Varying a minibinder against glutathione peroxidase

The target is a eukaryotic glutathione peroxidase: MASQSNTKSVHDFTVKDARGNDVNLADYKGKVLLLVNVASQCGLTNSNYTELNQLYEKYKGKGLEILAFPCNQFGAQEPGTNEEIVEFACTRFKAEFPIFDKVDVNGDNAAPLYKFLKSSKGGLFGDSIKWNFSKFLVDKDGNVVDRYAPTTSPLSIEKDIKKLLDA

The starting design is a 68-residue helical minibinder: QRREEIKRRLERVLRRLERLARETGDLEAAEVVRMVRYFMKNFEGSDDANYAEMIAIPRDFIEKFRRR

Backbone model:
Amino acid sequence: MASQSNTKSVHDFTVKDARGNDVNLADYKGKVLLLVNVASQCGLTNSNYTELNQLYEKYKGKGLEILAFPCNQFGAQEPGTNEEIVEFACTRFKAEFPIFDKVDVNGDNAAPLYKFLKSSKGGLFGDSIKWNFSKFLVDKDGNVVDRYAPTTSPLSIEKDIKKLLDA
Amino acid sequence: QRREEIKRRLERVLRRLERLARETGDLEAAEVVRMVRYFMKNFEGSDDANYAEMIAIPRDFIEKFRRR
């Protein structure tokens, strides 16, 4: 029984929730995760939040979790405080998926989680996060399995999500 | 040399997207323009794959409008 994995897992990371409390991502073991960097003042905001809500409503009871990370690095389109960001998402879109502490996703001060995500699924499409609403798909074991461009609609990811939920 | 050809292609696609965004007022088209301009202005050390992706995104978006 020689099964030493050389890969790290999303579950090895701790992040901050919107109130600044630690959240150990090992708590998400057994869930399929869709990680998205978000912004409230982006032309992609309305369609992305609408469709993310649709996915979450359909699959949260089947093991999908959506983890939203506010980021102000692209066009300064997420300037608010964590409280303002959560209030906007809940009031405008009735979002029920968790929204975390605002982070950087590129550069020397990028969140350790995002450095890991980028190193796991860079390559043919480049490493850097390109804009607001980039997405990463993570399987039940914490492996990063796919990455999606900002303009990829959340609903177009549904087939890949179902595949991982049924695995 | 290869990098300069890629940059010229990106500039051509960006101009087409800018025209589309202006003529239609589409908020997503305008946002894609901002994304491409950000990449071009702040690019440092990116490889050819990053540039290729940044050409494909606005090109694919323009094709969607041709189908409407």

The site consists mostly of target loops. The binder's second helix lies across a patch made of the target's C42, G43, L44, F74, Q77, W131 and P150, while its third helix meets the target's G126, K130 and T151. All structures and effects on binding come from computer predictions, with nothing measured in the lab. Each mutant is built on the best design so far, the current lead, and compared with it.

The binder mutant E31K/E53M is expected to reduce affinity sharply. In the starting design, E31 on helix 2 rests against the target's C42, G43, L44 and W131, and hydrogen bonds to Q77, W131 and the G43 backbone. E53 on helix 3 forms a salt bridge with target K130. With one charge reversed and the other removed, the binder cannot be placed reliably, and the two effects cannot be separated.

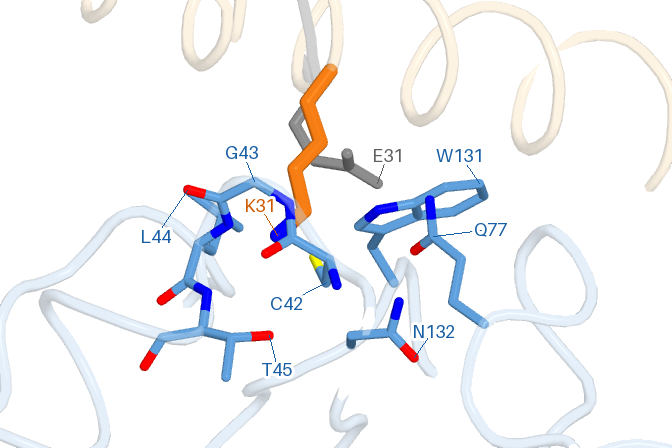
E31K is overlaid on the starting pose, with the old side chain in gray, the new one in orange and target residues, including G43, Q77 and W131, in blue. Each close-up shows one of several predicted models, with close polar atoms joined by dashes; only those that persist from model to model count as bonds in the text.

N50D, on helix 3, is predicted to be beneficial. The asparagine touches target G126 and K130 and hydrogen bonds to the lysine. Aspartate, similar in shape but negatively charged, makes a salt bridge with K130 and a hydrogen bond to the backbone of target D127. A second acid beside the lysine probably accounts for the gain, and this mutant becomes the current lead.

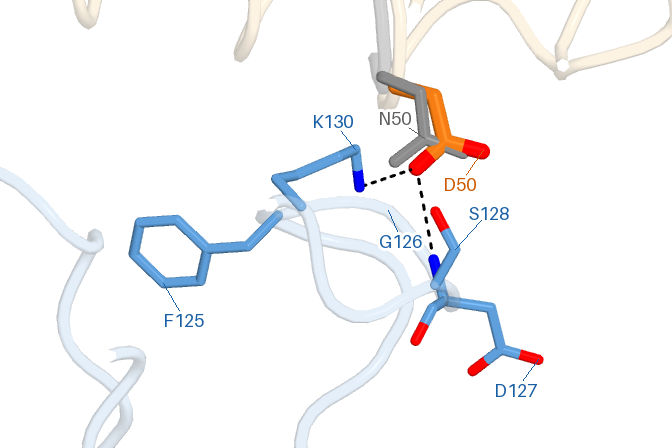
N50D is shown with target G126, D127, S128 and K130.

V13T/K41E is expected to hurt. Neither position, on helices 1 and 2 respectively, keeps up contact with the target before or after. Even so, binder D50 loses its salt bridge to target K130, and binder Y38 loses a hydrogen bond to the backbone of target Q73. The effect seems indirect, and the contacts do not reveal its cause.

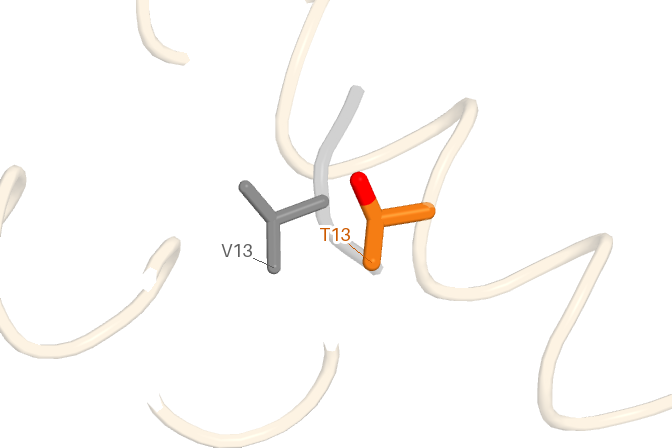
V13T is shown with no target residue near enough to draw.

On its own, E53M is predicted to be deleterious. Methionine cannot replace the glutamate's salt bridge to target K130 and lies against target L124 instead. Binder D50 also loses its bridge, and both it and binder F39 now touch target F125. The new hydrophobic contacts appear to be a poor trade for the charge pairs.

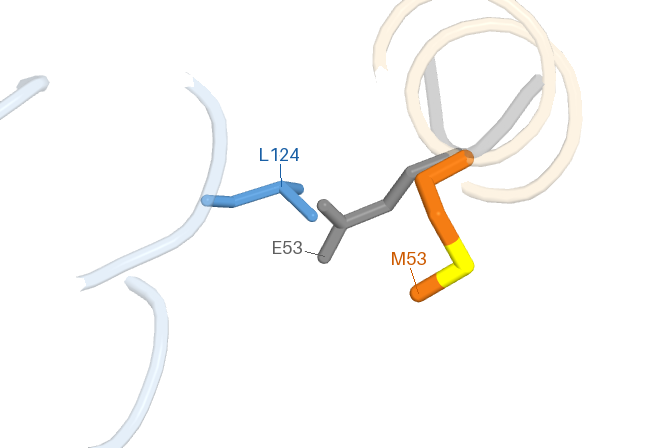
E53M is shown beside target L124, with the old binder overlaid on the new pose.

E28M, on helix 2, is predicted to be neutral. The glutamate leans on target L44 and hydrogen bonds to target S47, while methionine keeps only the L44 contact. That hydrogen bond therefore seems dispensable. The current lead is unchanged.

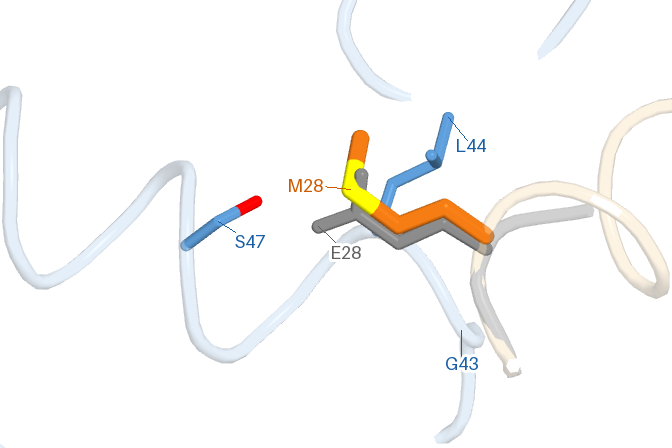
E28M is shown with target G43, L44 and S47.

D50Y/E53H is expected to hurt badly. Both salt bridges to target K130 disappear, with the tyrosine settling against target F125 and the histidine against L124 and F125. Binder M54 also loses touch with K130, and binder I57 with target A149. This suggests that the acids help hold helix 3 in position.

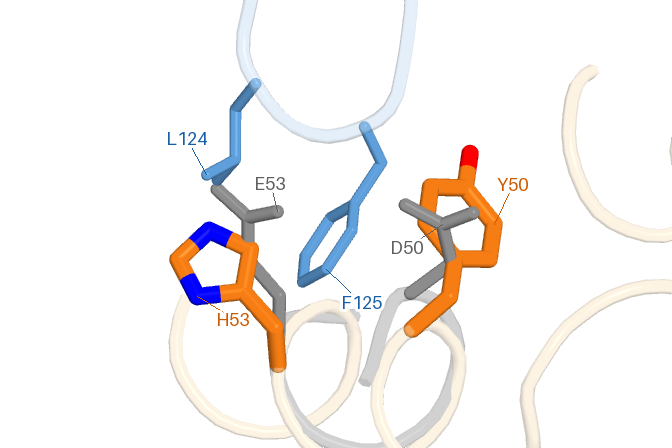
D50Y/E53H is shown with target L124 and F125, the old binder overlaid on the new pose.

R34M is expected to leave affinity about the same, and is not kept. At this helix 2 position, arginine and methionine both lie against target W131. The contact probably depends more on a long, flexible side chain than on a positive charge.

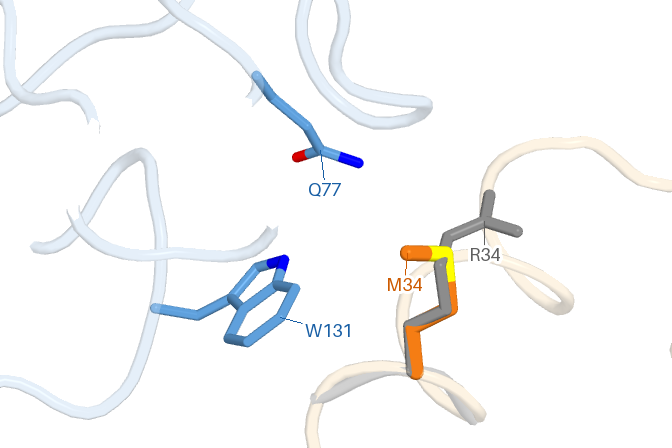
R34M is shown with target Q77 and W131.

Changing both positions as E28S/R34I is expected to reduce affinity. Serine gives up target L44 and S47 for a hydrogen bond to the G43 backbone, while isoleucine still touches target W131. Packing is also lost between binder E31 and W131, binder Y38 and target F74, and binder M54 and target K130. Since methionine is tolerated at each position, the shortness of serine or the branching of isoleucine may be responsible.

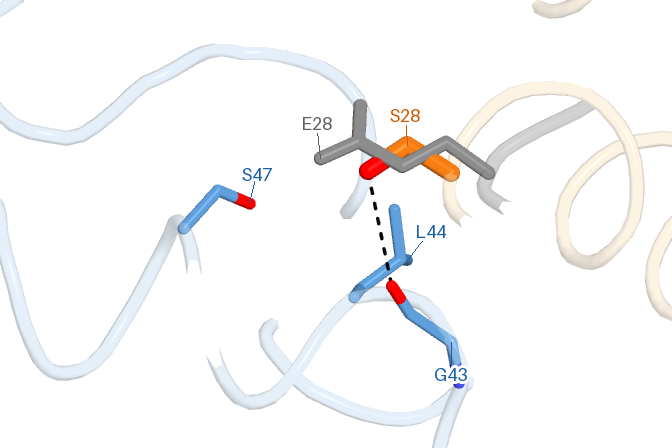
E28S is shown with target G43, L44 and S47.

M35F is predicted to be deleterious. The methionine, on helix 2, fits against target W131 and P150. Phenylalanine keeps both neighbors and also reaches target K130, which loses its salt bridge with binder D50. The bulky, rigid ring may disturb the lysine, so an added contact can cost a more useful one.

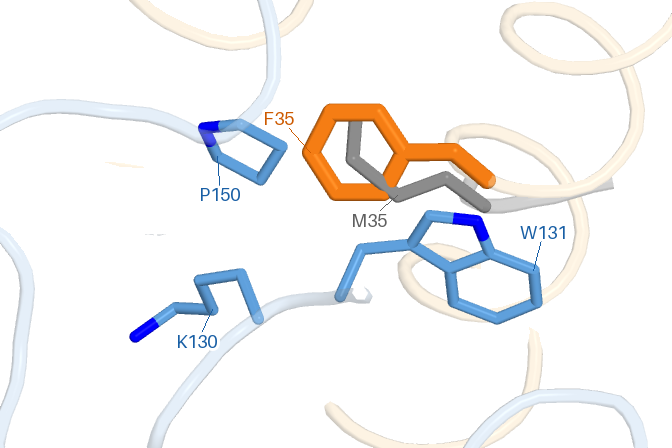
M35F is shown with target K130, W131 and P150.

E28Y/F43T is expected to hurt. Tyrosine keeps the contact with target L44 and adds T151, but drops the hydrogen bond to S47. In a binder loop, F43 touches target S128, and the smaller threonine makes no lasting contact. Either the added bulk or the lost loop packing could explain the result.

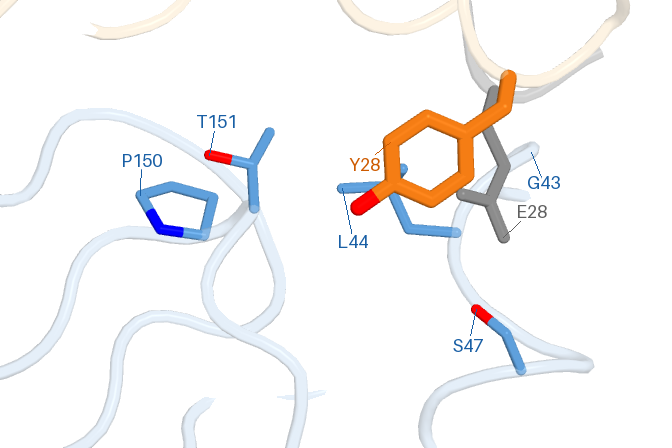
E28Y is shown with target L44, S47, P150 and T151.

V13I/L27E is expected to enhance affinity, and both mutations join N50D in the current lead. Position 13 still makes no lasting target contact. On helix 2, L27 only grazes target G43, and the glutamate grazes G43 and N46. Elsewhere, binder E53 gains a hydrogen bond to the backbone of target G126, while binder Y38 loses target F74. A polar residue may suit the rim of the interface, but the contacts give no clear explanation and neither mutation can take sole credit.

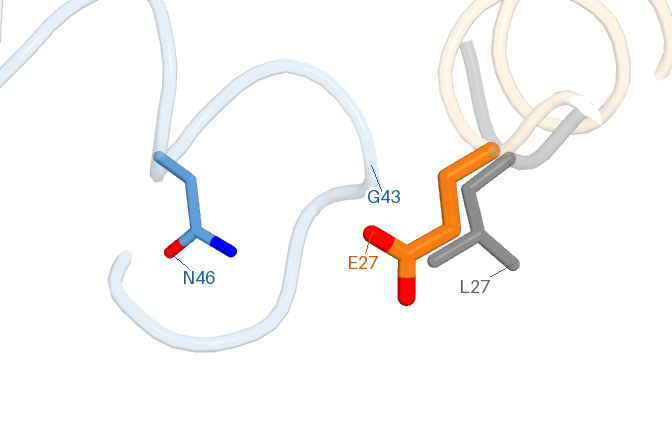
L27E is shown with target G43 and N46.

D50S/E53Y is predicted to be deleterious. Serine hydrogen bonds to target K130, and tyrosine touches target F125, K130 and A149, trading the backbone hydrogen bond at G126 for one at A149. The lysine still has neighbors but has lost both salt bridges, which again points to the value of negative charge here.

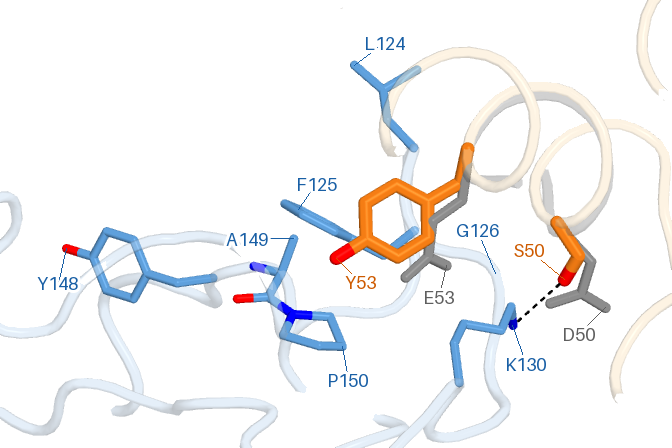
D50S/E53Y is shown with target F125, G126, K130 and A149.

For E31L/F39Y, a large reduction in affinity is expected. Leucine touches target C42, G43, L44 and W131 just as glutamate does, but its side chain cannot make the hydrogen bonds to G43, Q77 and W131. Further along helix 2, F39 only brushes target K130, whereas tyrosine presses against it and bonds to its backbone. The lost bonds at position 31 look the likelier cause, though the tyrosine cannot be excluded.

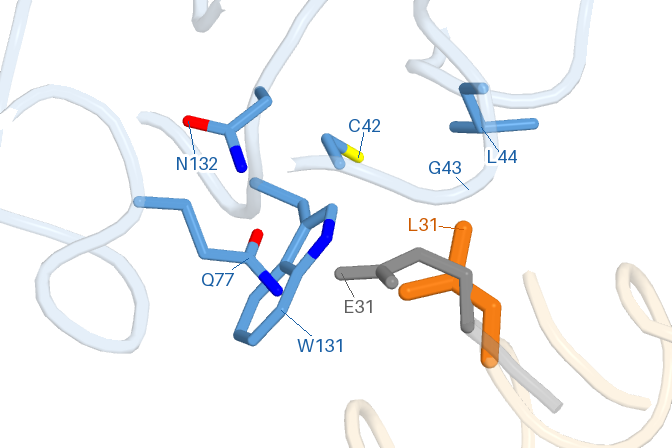
E31L is shown with target G43, L44, Q77 and W131.

E31W/V32S is predicted to be strongly deleterious. Tryptophan puts a large ring in place of the glutamate's hydrogen-bonding carboxylate, and serine replaces a neighboring valine that only skims target T151. Crowding is plausible, but no dependable bound structure emerges to confirm it.

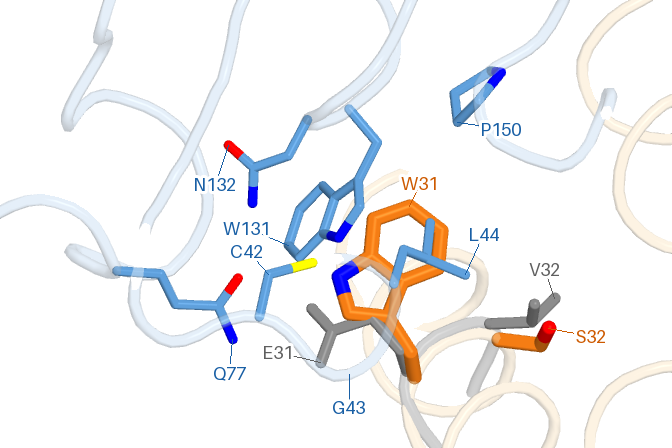
E31W/V32S is overlaid on the current lead's pose, near target G43, Q77, W131 and P150.

M35Q/I57T is expected to hurt severely. Glutamine keeps methionine's contact with target W131 but loses P150. On helix 3, threonine keeps isoleucine's contact with target T151 but loses A149. Both mutations put polar groups where nonpolar ones met the same target loop, so poorer hydrophobic packing is a reasonable inference.

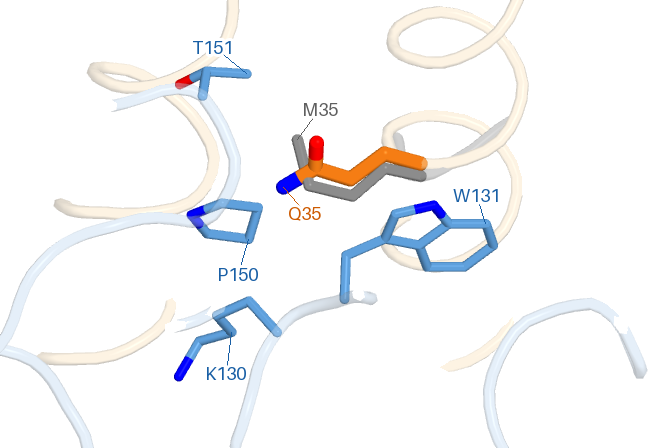
M35Q is shown with target K130, W131, P150 and T151.

G45V/D47T, in the binder loop before helix 3, is expected to help, and becomes the current lead. Neither original residue holds a target contact, nor does the valine, but threonine hydrogen bonds to target D127. Binder D50 gains a bond to the backbone of target S128, although it now sits near the like-charged D127. Removing an acid from this neighborhood may ease repulsion, and valine may stiffen the loop, but their separate contributions are unknown.

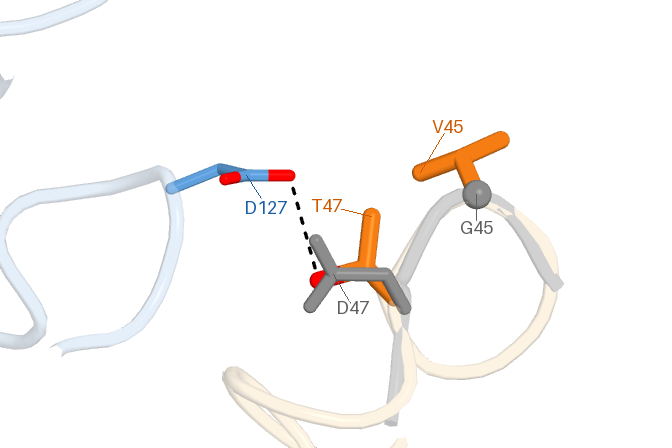
G45V/D47T is shown with target D127.

E28Q/F61D is expected to reduce affinity greatly. In the current lead, E28 meets target L44 and S47, and F61 on helix 3 rests on target T151. The mutant has no reliable placement. Because position 28 tolerates uncharged methionine, suspicion falls on swapping the aromatic ring for an acid, although F61D is not tested alone.

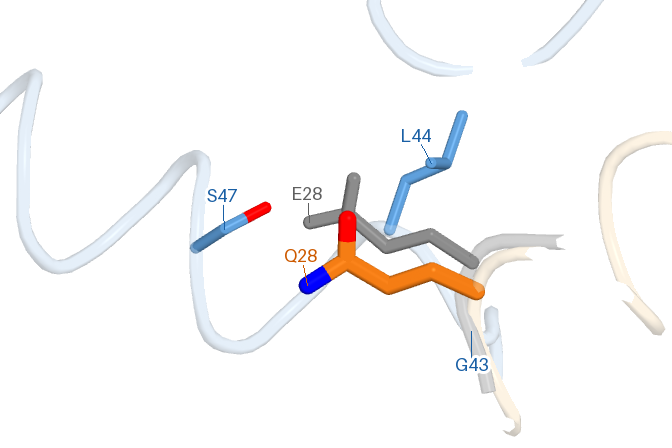
E28Q is shown with target G43, L44 and S47.

The best design overall carries V13I/L27E/G45V/D47T/N50D and is predicted to bind far better than the start, with a confidently modelled interface: QRREEIKRRLERILRRLERLARETGDEEAAEVVRMVRYFMKNFEVSTDADYAEMIAIPRDFIEKFRRR

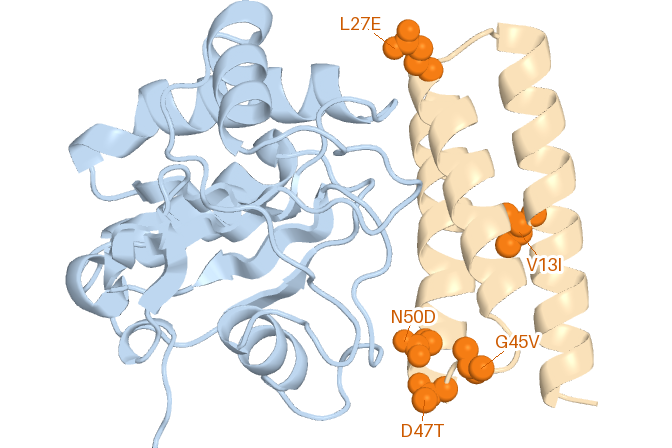
The final complex is shown with the target in pale blue, the binder in pale orange and the side chains that differ from the start as orange spheres.

Against this target, the predictions favor two acidic anchors. One is binder E31, hydrogen bonded to target Q77, W131 and the G43 backbone. Every mutant that replaces it fares far worse, though each also carries a second mutation. The other is binder D50 and E53 around target K130, with E53 also pairing with target R147 in the final design. Exchanging these acids for hydrophobic, aromatic or neutral polar residues is disfavored, even when new contacts appear.

Around the anchors, the predictions favor nonpolar side chains facing target A149, P150 and T151: a flexible methionine rather than phenylalanine at binder position 35 and, on the evidence of double mutants, I57 and F61 rather than polar replacements. Binder positions 28 and 34 each accept methionine, so they seem to need a long side chain against target L44 and W131 more than a charge. At the edges, the binder pairs I13 with E27 and V45 with T47 are preferred, the latter offering target D127 a neutral hydrogen-bond partner.